Substitutions in a computed minibinder against a tetratricopeptide repeat protein

Target, a tetratricopeptide repeat protein from Alistipes senegalensis (possibly one domain of a longer chain): MYCSLHPYDEELLKIEYNIISRQAEQEIGWAQFLKARHIAEHKREWEERLQDYYLPEEAFQEMLSWLQRAARNGVALAQYWLARLYGDKDNPYGIYDVKEAFRWLCAAEELPEAQYALARCYISGQCVDPDFERARRLQERAAAANYKDAILSFADWYSQGLYIEQDMVKAQE
Starting minibinder, 81 residues: MKNVEELLDKKVEQEDQEGFMEKFLSLDPEEVVERFSKKSEDLKKLFEQVKEDPEELRIVLKFLGEAAFRYPSMSYFKDLL

The site on the target is built mostly from helices. At its center lies a nonpolar and aromatic patch that includes the target's Trp30, Phe33, Leu34 and Leu77. Charged residues surround it: Glu16, Asp52 and Glu113 are acidic, while Arg22, Arg37 and Arg84 are basic. The starting binder covered this surface largely with its fourth and fifth helices and the loop that follows them. Binder Leu43 and Leu64 lay against Trp30, binder Asp42 hydrogen-bonded to the backbone of Gly29 and Trp30, and binder Glu56 formed a salt bridge with Arg22. The structures and the binding effects described here were all calculated, and none has been tested at the bench. Each round changed one or two binder residues in the baseline, meaning the best design up to that point.

The first round combined E6K+E56Y. Binder Glu6, in the first helix, touched the target through a backbone hydrogen bond to Arg84. Binder Glu56, in the fifth helix, rested on Ile19 and paired with Arg22. The double change was computed to be unfavorable, and the baseline stayed as it was. Lys6 had no lasting contact with the target, and Tyr56 kept Ile19 but lost the salt bridge. One possible reason is that Lys6 would bring a positive charge toward the target's Arg84, though the two substitutions were not separated.

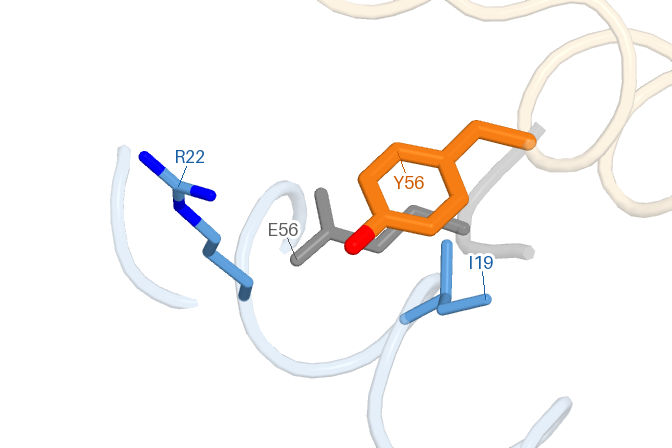
Close-up of E56Y, with the old side chain in gray, the new one in orange and the target's Ile19 and Arg22 in blue. Each close-up shows one of several predicted models, with close polar atoms joined by dashes; only those that persist from model to model count as bonds in the text.

Next came E5A+F63L. Binder Glu5, in the first helix, sat near the target's Asp52, a pairing of like charges. Binder Phe63, in the fifth helix, was set among Glu16, Ile20, Leu34 and His38. Predicted binding was stronger with both changes, and this design became the new baseline. Ala5 made no lasting contact, while Leu63 kept Glu16, Ile20 and Leu34 but not His38. Relief of the repulsion at Asp52 is a plausible contributor, but the pose also moved, and the pair does not show how much each substitution gave.

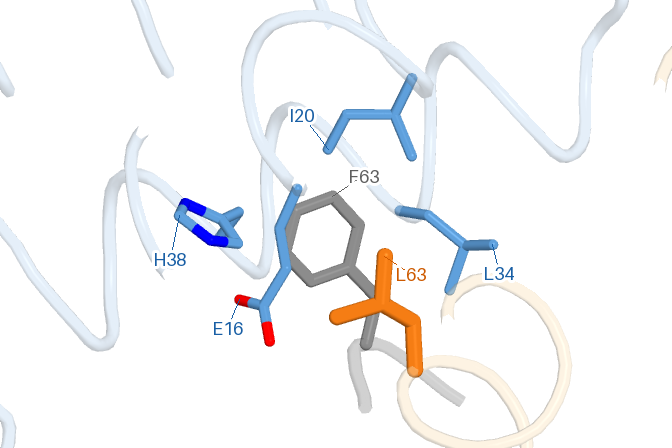
Close-up of F63L, with the target's Glu16, Ile20, Leu34 and His38.

The following round tried L7K+S73N. Binder Leu7, in the first helix, had no lasting contact in the baseline. Binder Ser73, in the loop after the last helix, hydrogen-bonded to Glu113 through both its backbone and its side chain. The calculation favored the pair, which was carried forward as the baseline. Lys7 still reached nothing steadily, and Asn73 only grazed Pro112, Ala145 and Tyr147. The contacts at the two sites therefore do not explain the gain. Elsewhere, after a shift in pose, binder Val50 met Gln23, binder Ala67 met Arg37 and binder Phe77 met the target's Leu77.

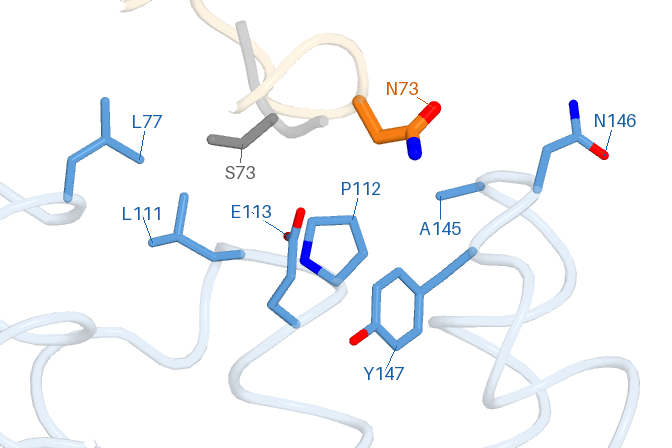
Close-up of S73N, with target residues including Leu77, Glu113, Ala145 and Tyr147.

D42E+E56S was then made. Binder Asp42, in the fourth helix, lay against Ile28, Gly29 and Trp30 and hydrogen-bonded to the backbone of Gly29 and Trp30. Glu56 still held Arg22 in a salt bridge and touched Ile19. The pair was predicted to be tolerated, with essentially no change in binding, and the baseline was kept. Glu42 retained the backbone hydrogen bond to Gly29 and its contact with Trp30, and Ser56 retained Ile19 alone. Keeping the acid at position 42 may explain part of this tolerance. The lost salt bridge to Arg22 brought no visible net cost here, although a benefit from the other substitution could have hidden one.

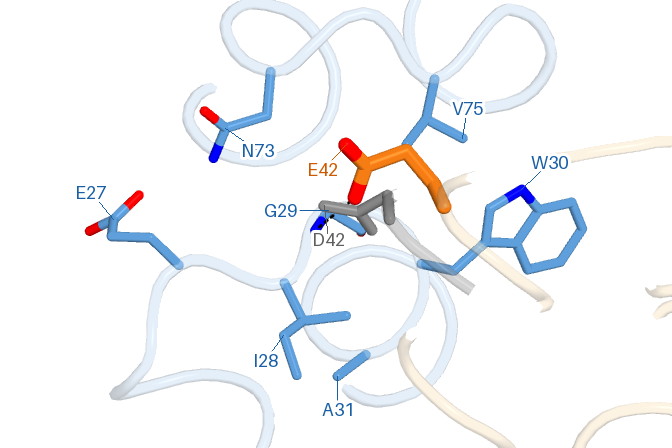
Close-up of D42E, with target residues including Ile28, Gly29, Trp30 and Ala31.

Q14E was tested alone. Binder Gln14, in the second helix, made no lasting contact with the target. The computed effect was neutral, so the baseline did not change. Glu14 was equally free of the target, which fits a position where the added charge meets little.

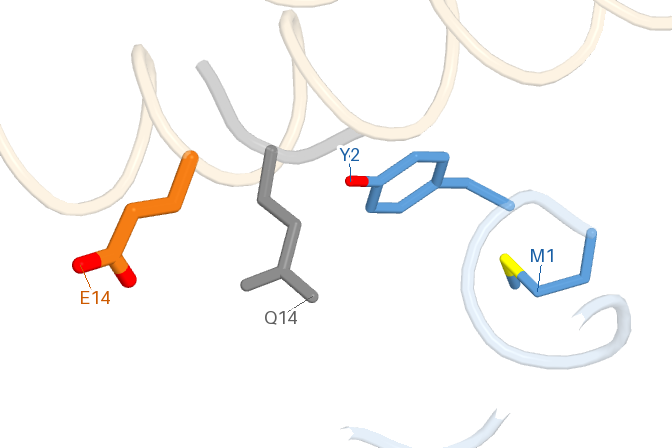
Close-up of Q14E, with the target's Met1 and Tyr2.

K78E, also alone, altered the loop near the binder's end, where Lys78 made only a slight contact with Ala145. It was predicted to be tolerated, leaving affinity about level, and was not carried forward. Glu78 lost even that slight contact and the pose moved a little. So marginal a contact probably contributes little, whichever charge is present.

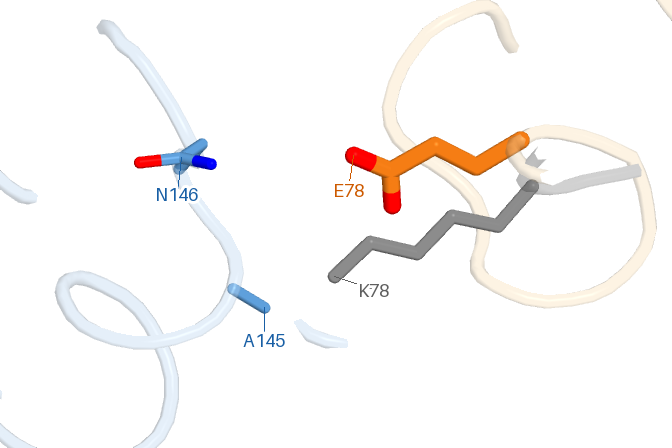
Close-up of K78E, with the target's Ala145 and Asn146.

S40T changed a residue in the loop just before the fourth helix. Binder Ser40 made a faint contact with Trp30, and threonine adds only one methyl group. The substitution was nevertheless predicted to be highly damaging, and the baseline stood. Thr40 no longer reached the target, the pose moved, and binder Gln49 lost its contact with Gln23. These losses look too small to account for so large an effect, so the reason remains open.

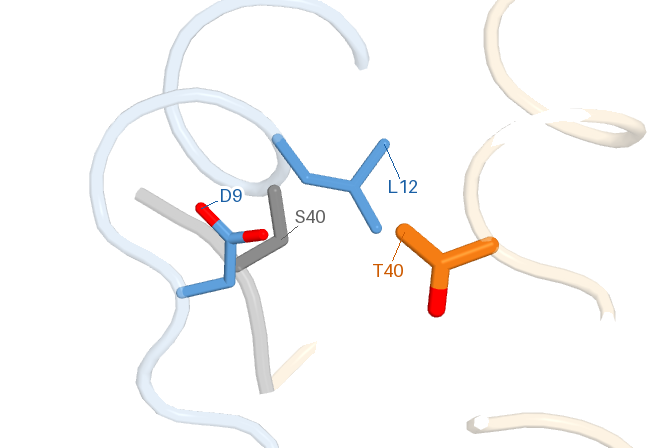
Close-up of S40T, with the old binder laid onto the new pose and the target's Asp9 and Leu12 drawn.

L46E+N73W paired a helix position with a loop position. Binder Leu46, in the fourth helix, rested on Gln23, while Asn73 had its light contacts with Pro112, Ala145 and Tyr147. The combination was expected to reduce affinity greatly, and it was set aside. The calculation did not settle on a trustworthy placement for this variant, so its new contacts cannot be read. Putting a charge where a nonpolar leucine had been is a reasonable suspect, but tryptophan at position 73 was never tried apart from it.

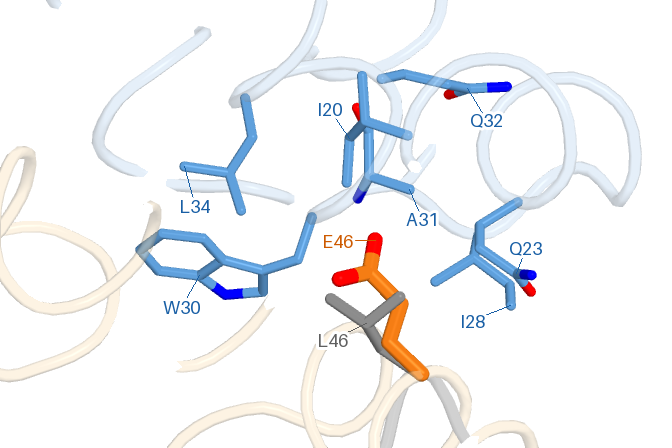
Close-up of L46E, with the variant laid onto the earlier design's pose and target residues including Gln23, Ile28 and Trp30.

E56L+L64W returned to the fifth helix. Glu56 paired with Arg22 and touched Ile19, and binder Leu64 lay against Trp30. Predicted binding was weaker, and the baseline remained. Leu56 still met Ile19 without the salt bridge, and Trp64 still met Trp30, but the binder as a whole settled in a different pose. The much larger side chain at position 64 may have forced that move, although the pair leaves this unproven.

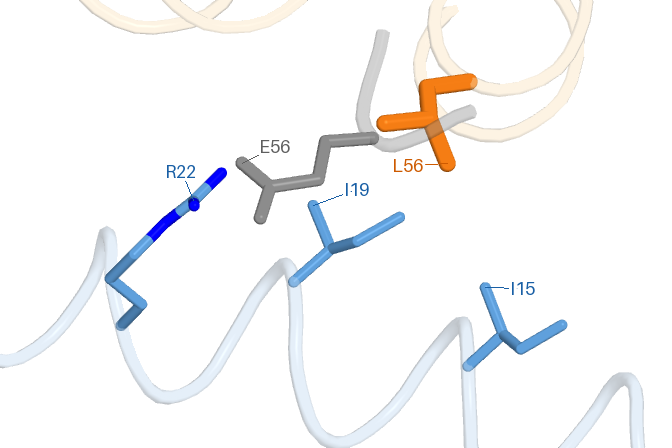
Close-up of E56L, with the target's Ile15, Ile19 and Arg22.

Q49Y+L63Y introduced two tyrosines. Binder Gln49, in the fourth helix, rested on Gln23, and Leu63 on Ile20 and Leu34. The calculation strongly disfavored the change, and the baseline was unchanged. Tyr49 actually gained contacts, touching Gln23, Gln26 and Ile28, whereas Tyr63 kept Leu34 and lost Ile20. Binder Ile59 also left Ile19, and binder Ala67 left Arg37. Tyrosine is bulkier and more polar than leucine, which may suit the nonpolar surface near Ile20 poorly, but the two changes cannot be told apart.

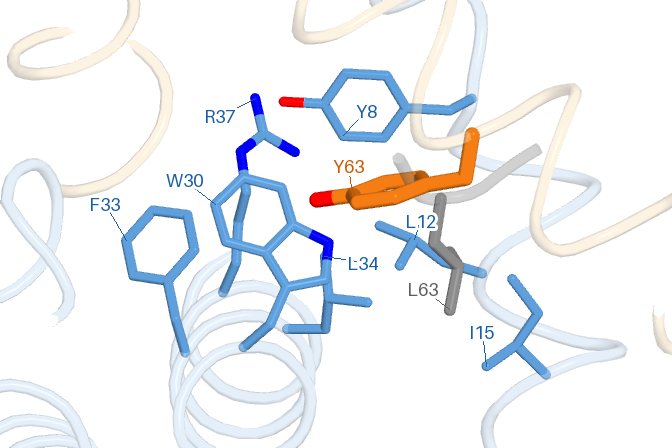
Close-up of L63Y, with target residues including Trp30, Phe33, Leu34 and Arg37.

I59M was a single substitution in the fifth helix, where binder Ile59 sat against Glu16 and Ile19. It was computed to be unfavorable, and isoleucine was retained. Met59 kept both neighbors and added Leu12, and new polar contacts appeared elsewhere, including a salt bridge from binder Lys10 to Asp52. Against that, Val50 lost Gln23 and Ala67 lost Arg37. The longer side chain may have disturbed the fit around it, since extra contact at position 59 did not help.

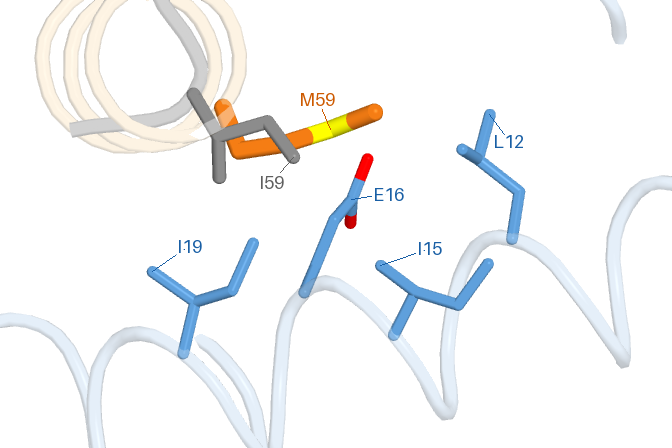
Close-up of I59M, with the target's Leu12, Ile15, Glu16 and Ile19.

L43F+F77S followed. Binder Leu43, in the fourth helix, lay against Trp30, and binder Phe77, in the final loop, touched both Trp30 and the target's Leu77. Together the substitutions were predicted to be severely damaging, so neither was kept. Phe43 still met Trp30, but Ser77 had no lasting contact. Exchanging a large aromatic for a small polar side chain beside nonpolar residues is a likely part of the cost, though L43F was not tested separately.

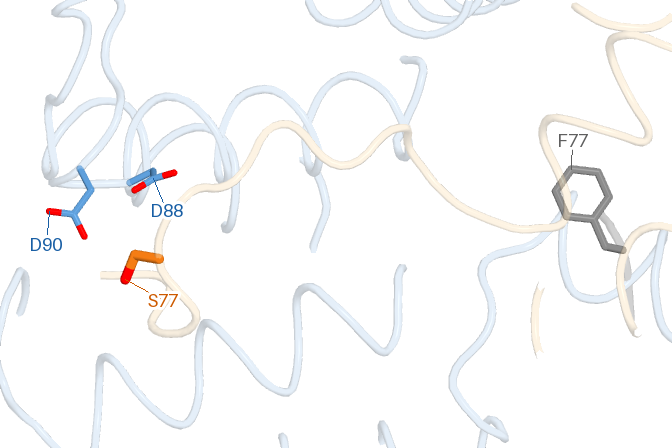
Close-up of F77S, with the old binder laid onto the new pose and the target's Asp88 and Asp90 drawn.

Y76R changed the neighboring loop residue by itself. Binder Tyr76 rested on Trp30. The substitution was expected to reduce affinity, and the baseline held. Arg76 made no lasting contact, and Phe77 also came away from Trp30 and Leu77. The simplest inference is that a charged side chain does not replace an aromatic one next to Trp30.

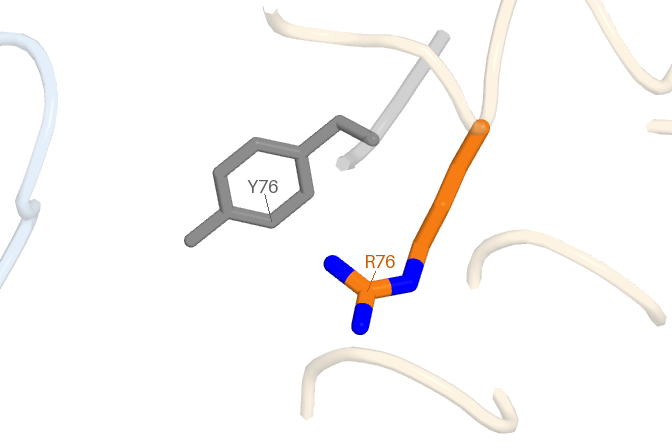
Close-up of Y76R, with the old binder laid onto the new pose; no target residue is close enough to be drawn.

N73S+K78E revisited two loop positions, both of which had only light contacts: Asn73 with Pro112, Ala145 and Tyr147, and Lys78 with Ala145. The computed result was a near tie with the baseline, which was kept. Ser73 regained a hydrogen bond to Glu113, while Glu78 touched nothing steadily. Phe77 again lost Trp30 and Leu77, this time without a net penalty, so the loss of those contacts is not always costly in the predictions. The new hydrogen bond may have offset some of it.

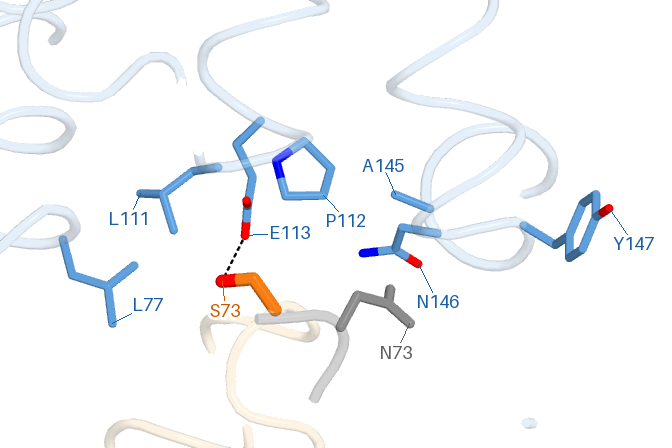
Close-up of N73S, with target residues including Leu77, Glu113, Ala145 and Tyr147.

I59F+K78V came next. Ile59 sat against Glu16 and Ile19, and Lys78 made its slight contact with Ala145. This pair was disfavored by the calculation, and the baseline stayed. Phe59 spread over Glu16, Ile19, Ile20 and His38, while Val78 had no lasting contact. As with methionine, a larger side chain at position 59 touched more of the target without a predicted benefit, perhaps because it fits less well there. The valine may also have played a part.

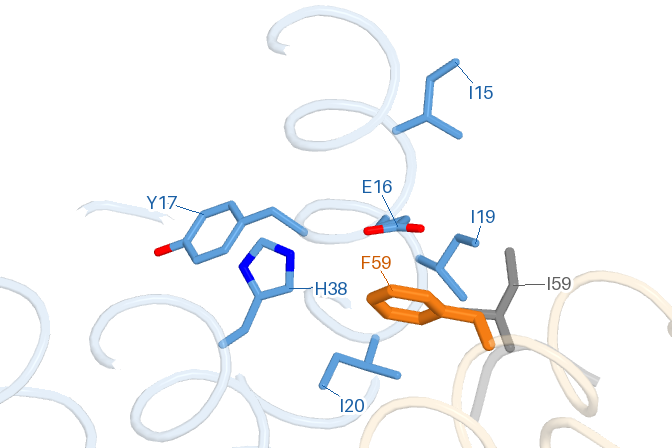
Close-up of I59F, with target residues including Glu16, Ile19, Ile20 and His38.

A67V was made alone in the fifth helix, where binder Ala67 touched Arg37. It was predicted to be advantageous and became the new baseline. Val67 reached Trp30 and Phe33 as well as Arg37. A somewhat larger nonpolar side chain probably covers this aromatic surface better than alanine did. The pose shifted too, bringing binder Val4 to Tyr93 and binder Leu8 to Met63.

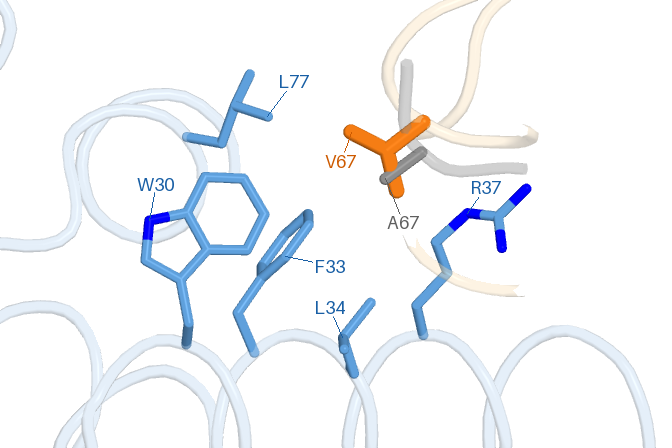
Close-up of A67V, with the target's Trp30, Phe33, Leu34, Arg37 and Leu77.

L63I+Y71S was tried on that design. Leu63 sat among Glu16, Ile20 and Leu34, and binder Tyr71, in the loop after the fifth helix, lay on the target's Leu77 and hydrogen-bonded to Trp81. Predicted binding was much weaker, and the baseline was retained. Ile63 kept the same neighbors, but Ser71 lost its own, and binder Asp9 moved off Trp81. The loss of the tyrosine's ring is the more visible change and may account for much of the effect, though the pair does not prove it.

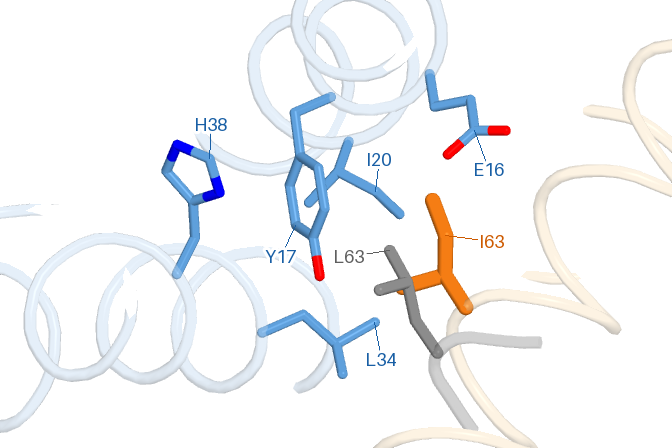
Close-up of L63I, with target residues including Glu16, Ile20, Leu34 and His38.

The best design of the run was therefore the one carrying E5A, L7K, F63L, A67V and S73N, and its predicted binding was far stronger than that of the starting binder.

Best design: MKNVAEKLDKKVEQEDQEGFMEKFLSLDPEEVVERFSKKSEDLKKLFEQVKEDPEELRIVLKLLGEVAFRYPNMSYFKDLL

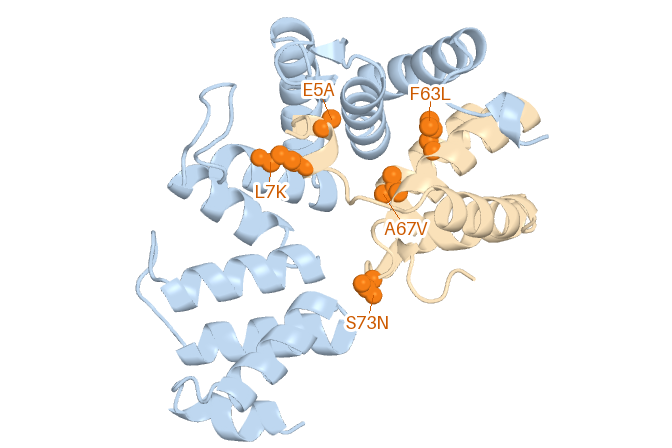
The whole final complex, with the target in pale blue, the binder in pale orange and the side chains that differ from the start shown as orange spheres.

For this target, the predictions favor a binder whose fourth and fifth helices and following loop cover the patch around the target's Trp30, Leu34 and Leu77. Position 67 wants a compact nonpolar side chain larger than alanine, and valine is the clearest case because it was tested alone. Position 59 favors isoleucine over the larger methionine and, with less certainty, phenylalanine. Leucine is the best-supported choice at position 63, but every change there came with a partner. In the loop, an aromatic residue at position 76 is favored over arginine. Tyr71 and Phe77 are also worth keeping, with more doubt, since their replacements were tested only in pairs.

Charge should follow the target's own pattern. In the final model, binder Asp9 and Glu66 pair with Arg37, Glu56 with Arg22, Lys62 with Glu16, and Lys7 with Asp88. An acid at position 42 can hydrogen-bond to the backbone at Gly29. An acid facing Asp52 is better avoided, as is a charge in place of Leu46, although both lessons rest on paired changes. Ser40 is best left alone, even though its contacts do not show why. Positions 14 and 78 tolerated a change to glutamate, so they offer freedom but little expected gain.